How can a nanobody grip a surface that mixes greasy side chains, charged groups and exposed backbone? Covering the greasy parts sheds water favorably, but each buried polar group needs a new partner. That is the problem posed by this site on an ImmA/IrrE family metallo-endopeptidase from an Aerophobetes bacterium.

Target sequence, possibly one domain of the protein: MNLKDLDAILKKVTSRFRIVYIDFNCPEFAPYRKRKIGGIVRFDERAIYFHRGLSEKEEKLTWLHEILSIYYYEEGILRHDDEIEKEARKLYDQLEVRSILKKYIDNLT

Starting nanobody: QVQLVESGGGVVQPGRSLRLSCAASGSTSSIYIMGWYRQAPGKQRELVASINVELGNANYADSVKGRFTISRDNSKNTMYLQMNSLKPEDTAVYYCYAVRFADGYVLGFGIDIYWGQGTQVTVSS

Numbering runs sequentially along each chain, without an antibody scheme, and all mutations are in the binder's loops, CDR1 to CDR3. Nothing here is measured: the structures are computed, and each outcome comes from comparing predicted interfaces.

## Variant 1: Y105->G

What happens when this CDR3 tyrosine loses its side chain?

Prediction: The variant is expected to bind more weakly than the start. Y105 rests against target D44 and forms a backbone-to-backbone hydrogen bond with target F43. With glycine, the model finds no reliable binding arrangement, perhaps because the loop is looser.

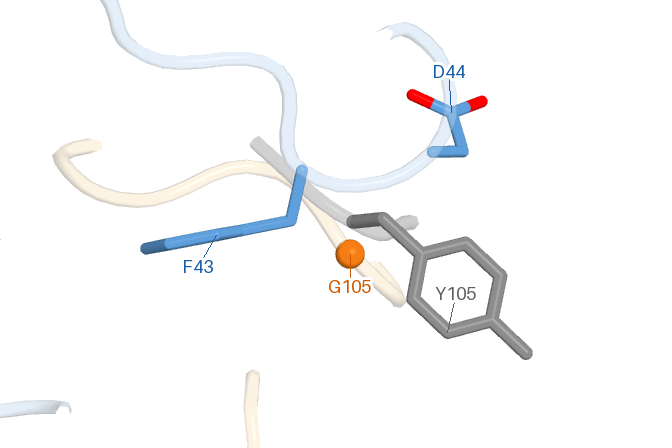
Y105->G beside target F43 and D44, with the old side chain gray, the new one orange and target residues blue. Only one of the repeated predictions is pictured each time, with dashes for its possible hydrogen bonds; a bond that most other predictions lack is treated as absent in the text.

## Variant 2: Y105->F

What if only the tyrosine's hydroxyl goes?

Prediction: Modelled affinity is about the same, so the start remains the best design so far. Phenylalanine preserves the contacts with target F43 and D44, suggesting that the hydroxyl is dispensable.

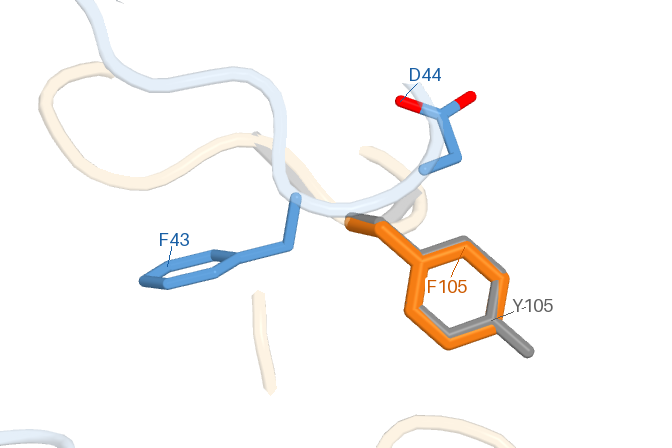
Y105->F beside target F43 and D44.

## Variant 3: V99->A + F109->V + I111->F

How does redistributing hydrophobic bulk along CDR3 affect binding?

Prediction: Computed affinity increases, and all three mutations carry forward. Where I111 only grazes target L78, F111 lies against both L78 and H80. V109 keeps the contact with target Y32, adds I37 and hydrogen-bonds through its backbone to R35, while A99 still touches target L78. The new ring plausibly covers more surface, but this variant cannot divide the credit.

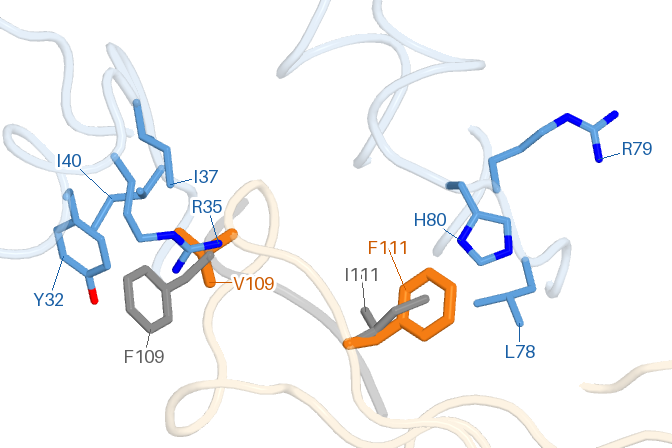
F109->V + I111->F near target Y32, R35, I37, L78 and H80.

## Variant 4: G108->R

What does a long, positive side chain do in place of this CDR3 glycine?

Prediction: The design is predicted to bind more tightly and becomes the best design so far. Glycine hardly reaches the target. Arginine forms salt bridges with target E66 and D81, hydrogen-bonds to the G39 backbone and lies along I37, I40 and H65. Pairing with those acids appears to outweigh losses elsewhere, including binder L107's backbone hydrogen bond to target V41.

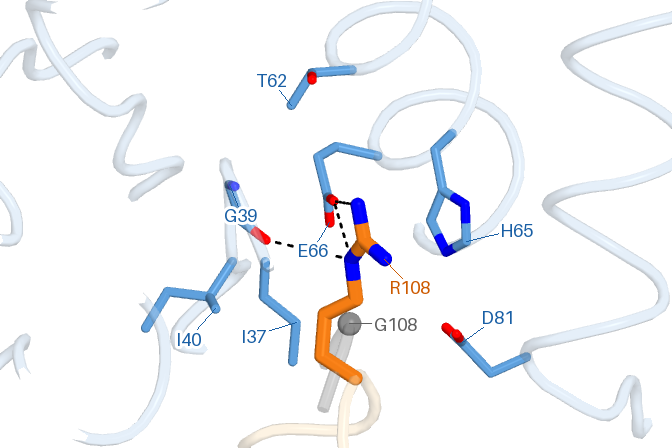
G108->R among target I37, G39, I40, H65, E66 and D81.

## Variant 5: Y105->G

With R108 in place, how does glycine fare at binder position 105?

Prediction: Binding is less likely, by the model, and tyrosine stays. The backbone bond to target F43 survives, but packing against F43 and D44 disappears, which suggests that the side chain itself contributes.

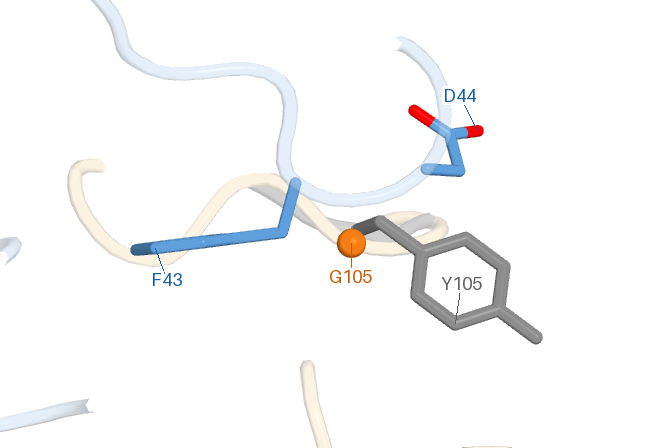
Y105->G next to target F43 and D44.

## Variant 6: Y105->M

Can a flexible hydrophobic side chain stand in for the ring?

Prediction: Modelled affinity decreases sharply, and the mutation is dropped. Methionine retains the backbone bond to target F43 and touches both F43 and D44, so the contacts do not explain the loss.

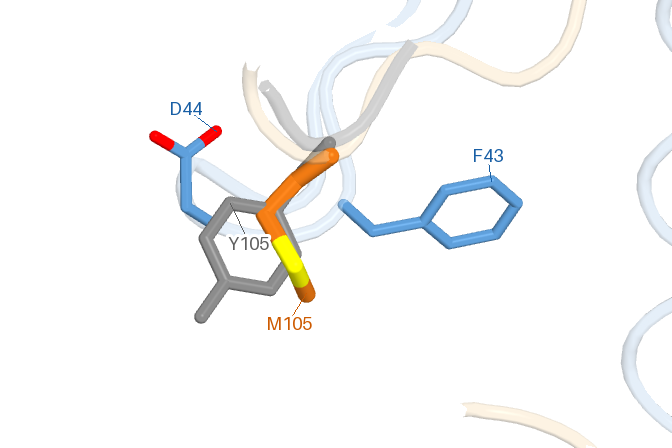
Y105->M next to target F43 and D44.

## Variant 7: F111->S

What follows when this CDR3 ring becomes small and polar?

Prediction: The variant is expected to bind far more weakly, so F111 stays. Serine makes no lasting contact, giving up the packing on target L78 and H80, and binder N59 loses its bond to the target E75 backbone. This single mutation supports a role for hydrophobic bulk here.

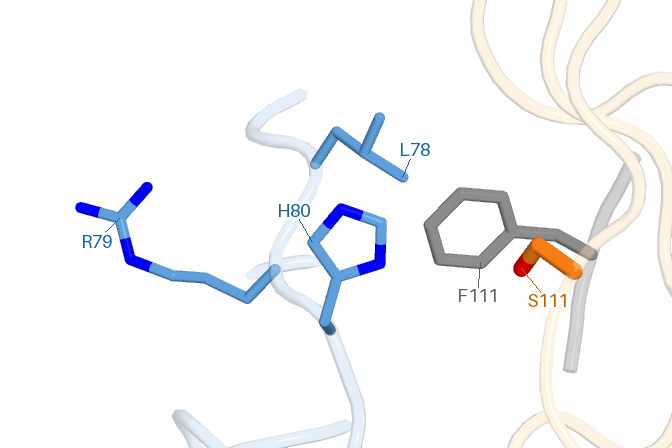
F111->S near target L78, R79 and H80.

## Variant 8: Y105->E

How does an acid behave at binder position 105?

Prediction: Computed affinity decreases, and tyrosine is retained. Glutamate keeps the backbone bond to target F43 and adds a hydrogen bond to the D44 backbone. However, it also brings a negative charge close to that aspartate, and repulsion may compound the loss of the ring.

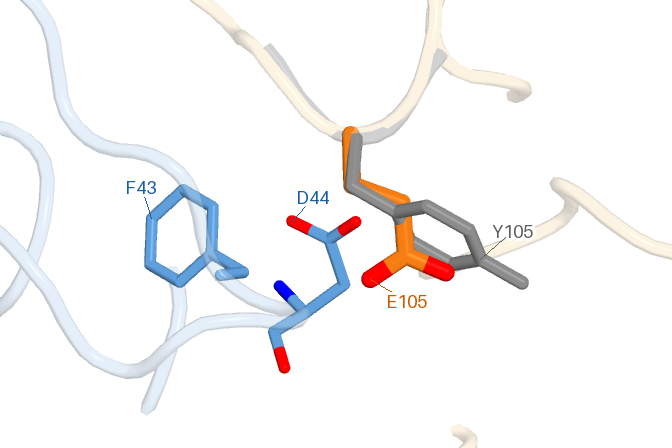
Y105->E beside target F43 and D44.

## Variant 9: N52->Q + L107->F + R108->F

What comes of a longer amide in CDR2 and two more rings in CDR3?

Prediction: The model makes binding much less likely, and none is kept. F108 touches target I37 and D81 but cannot form arginine's salt bridges. Q52 loses the hydrogen bond to the target Y73 backbone, and F107 trades target Y73 for S69 and I84. Lost charge pairing is a plausible cause, though it is not isolated here.

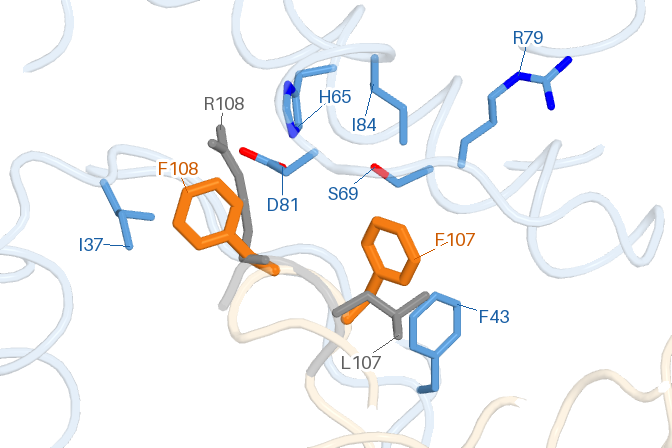
L107->F + R108->F among target I37, F43, S69, D81 and I84.

## Variant 10: S50->E

What if this small CDR2 residue becomes larger and charged?

Prediction: Much weaker binding is expected, so serine stays. Its hydrogen bond to the target G76 backbone gives way to one with the L78 backbone, plus packing on G76 and I77. Meanwhile, binder N59 loses its bond to target E75, and binder I113 leaves target L78. Accommodating glutamate may disturb its neighbors.

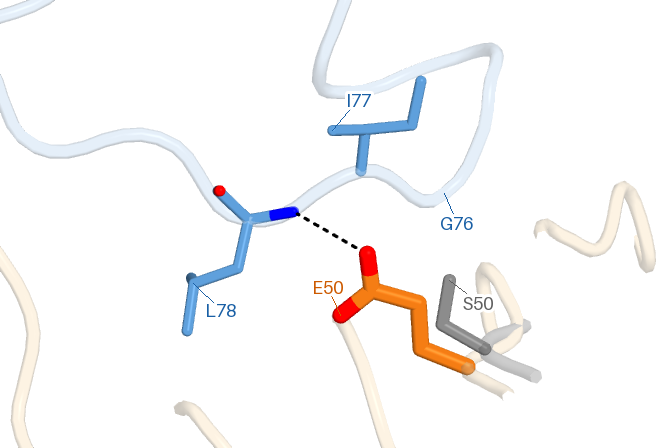
S50->E beside target G76, I77 and L78.

## Variant 11: I33->K + A58->G + F111->D

How do charges in CDR1 and CDR3 combine with a glycine in CDR2?

Prediction: Modelled affinity falls steeply, and the set is discarded. The binder can no longer be placed with confidence. Beforehand, I33 covers target G76, I77 and L78, F111 covers target L78 and H80, and A58 only brushes target E75. Charging two hydrophobic contacts probably hurts, although their separate effects are unknown.

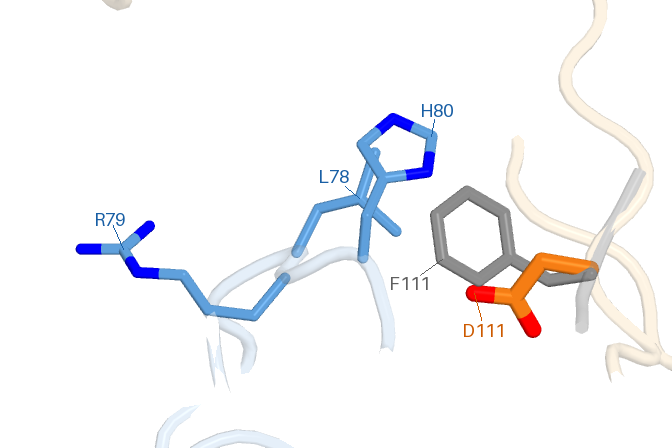
F111->D near target L78, R79 and H80, with the variant superimposed on the earlier design's pose.

## Variant 12: N59->Q

Does lengthening this CDR2 amide by one carbon matter?

Prediction: Computed affinity is essentially unchanged, and N59 remains. Glutamine keeps the contacts with the target E75 backbone and I77, adding packing and another hydrogen bond to E75. An extra bond may gain little when it merely replaces one to water.

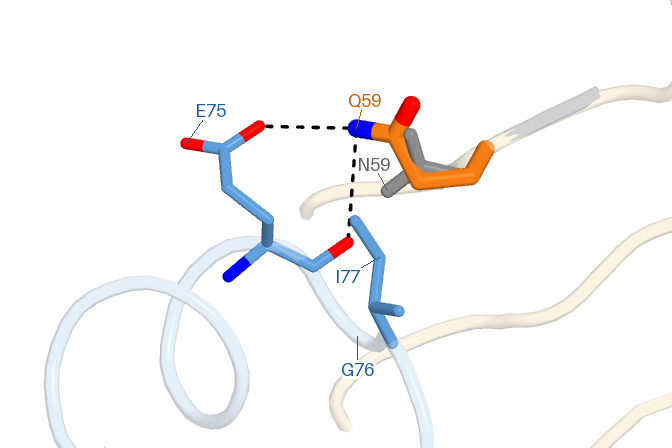
N59->Q beside target E75, G76 and I77.

## Variant 13: R108->L

What happens when leucine replaces the CDR3 arginine?

Prediction: The variant is predicted to bind far more weakly, and arginine stays. Leucine scarcely reaches target E66 and D81. The salt bridges, the bond to target G39 and the surrounding packing all vanish, implying that this position needs reach and positive charge.

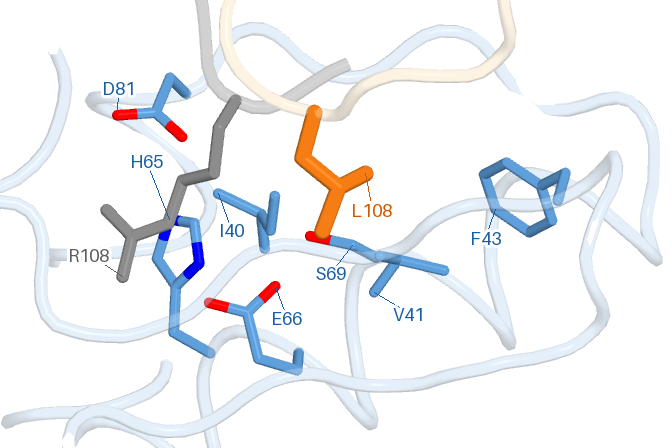
R108->L among target I40, H65, E66 and D81.

## Variant 14: S29->P + V109->F + F111->M

What does a CDR1 proline do alongside two hydrophobic swaps in CDR3?

Prediction: By the model, this variant is less likely to bind, and it is set aside. Binder position 29 has no steady contact either way. F109 still meets target Y32 and R35, and M111 still meets target L78 and H80. However, binder R108 loses its salt bridge to target D81, and binder L107 leaves target Y73, so the cost may be indirect.

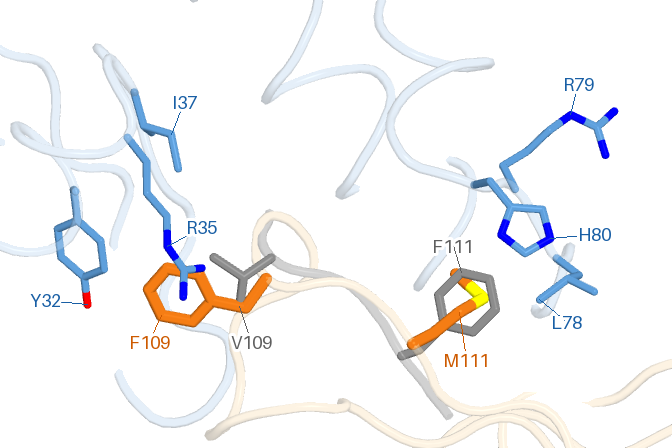
V109->F + F111->M near target Y32, R35, L78 and H80.

## Variant 15: N52->D

What if this CDR2 amide becomes an acid of similar shape?

Prediction: Expected affinity decreases greatly, and the mutation is rejected. The hydrogen bond to the target Y73 backbone is lost, D52 finds no stable partner, and the binder docks differently. Unlike asparagine, a charged aspartate side chain cannot donate a hydrogen bond, which may explain the shift.

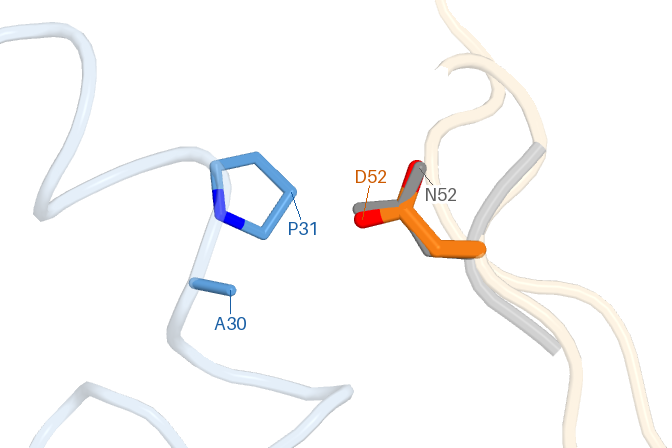
N52->D near target A30 and P31, with the old binder superimposed on the new pose.

## Variant 16: N59->K + F101->R + Y105->I

How do two positive charges and a branched side chain fare across CDR2 and CDR3?

Prediction: Binding becomes far less likely in the model, so none carries forward. No dependable complex emerges. The mutations remove the F101 ring from target F43 and Y73, the Y105 ring from target F43 and D44, and the amide that bonds to target E75. Any of these could contribute.

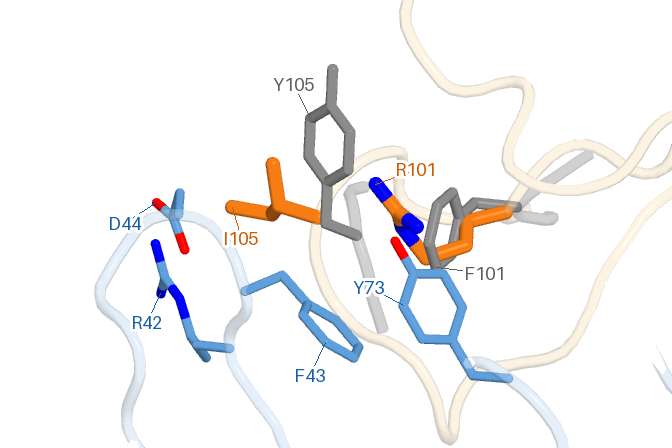
F101->R + Y105->I near target R42, F43, D44 and Y73.

## Variant 17: N52->S

How does a short hydroxyl side chain compare with the amide at binder position 52?

Prediction: Modelled affinity increases, making this the best design so far. Serine hydrogen-bonds to the target backbone at E74 instead of Y73, and binder E54 now settles against target Y73. A smaller neutral donor may let CDR2 fit more closely.

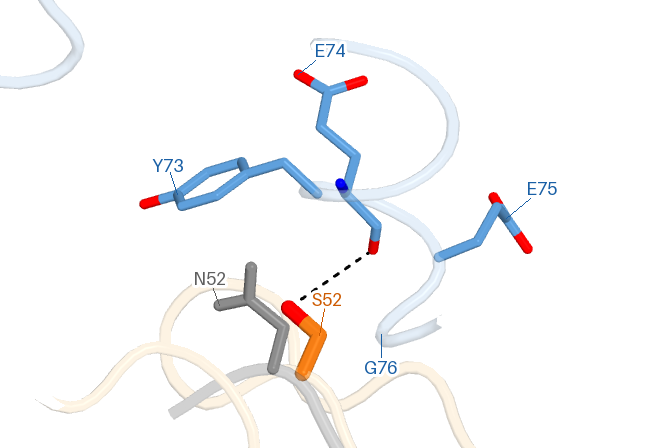
N52->S beside target Y73, E74, E75 and G76.

## Variant 18: G104->P

What is the effect of stiffening CDR3 with proline?

Prediction: The variant is expected to bind more weakly, and glycine stays. Neither residue holds a target contact, and binder D103 even gains a hydrogen bond to target Y32. The contacts leave the result unexplained, though proline may restrict a useful loop shape.

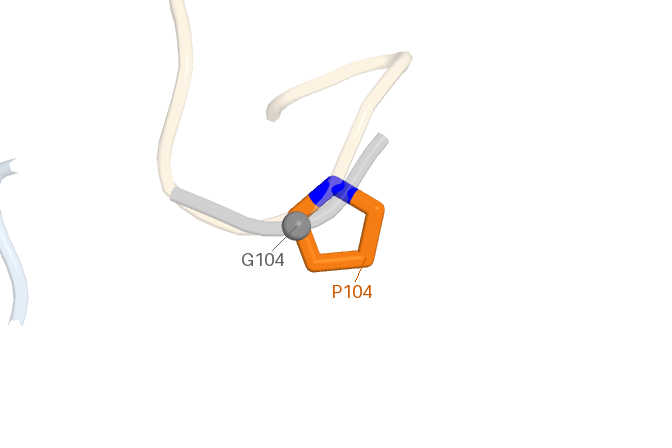
G104->P, with no target residue close enough to be drawn.

## Variant 19: Y105->G

With S52 present, what does glycine do at binder position 105?

Prediction: Computed affinity drops steeply, and tyrosine is kept. The backbone bond to target F43 persists while packing on D44 is lost, again pointing to a contribution from the ring.

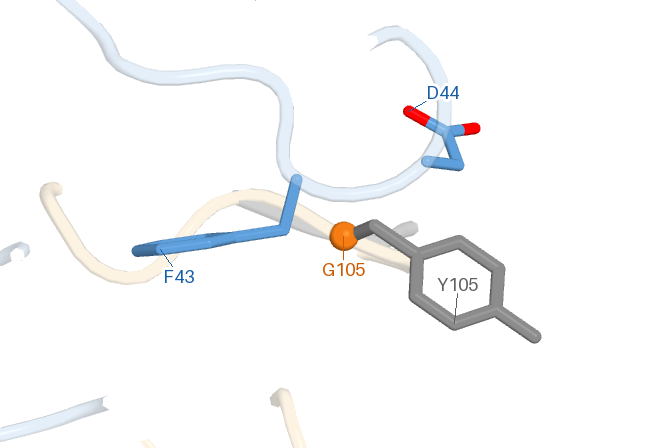
Y105->G alongside target F43 and D44.

## What the predictions favor

The overall best design carries N52->S + V99->A + G108->R + F109->V + I111->F. It is predicted to bind far more tightly than the start, with a confidently modelled interface.

Final sequence: QVQLVESGGGVVQPGRSLRLSCAASGSTSSIYIMGWYRQAPGKQRELVASISVELGNANYADSVKGRFTISRDNSKNTMYLQMNSLKPEDTAVYYCYAARFADGYVLRVGFDIYWGQGTQVTVSS

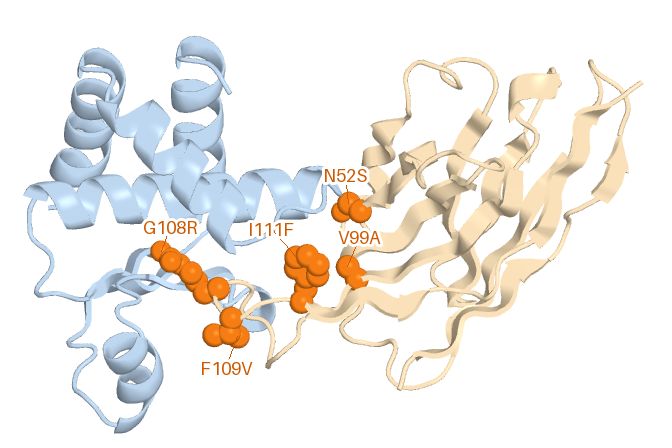
The whole final complex, with the target pale blue, the binder pale orange and side chains that differ from the start as orange spheres.

In CDR3, the predictions favor arginine at binder position 108, reaching target E66 and D81, with hydrophobic packing nearby. An aromatic ring suits position 105, beside target F43 and D44, and phenylalanine suits 111, over target L78 and H80. Binder F101 and L107 cover target F43 and Y73, and binder I33 covers target G76 to L78, although none of these three is mutated alone.

In CDR2, the model prefers compact, neutral side chains that hydrogen-bond to the target backbone from E74 to G76: serine at binder positions 50 and 52, and either amide at 59, alongside the untested N57.

The predictions argue against acids at binder positions 50, 52 and 105, glycine or methionine at 105, leucine at 108, serine at 111 and proline at 104.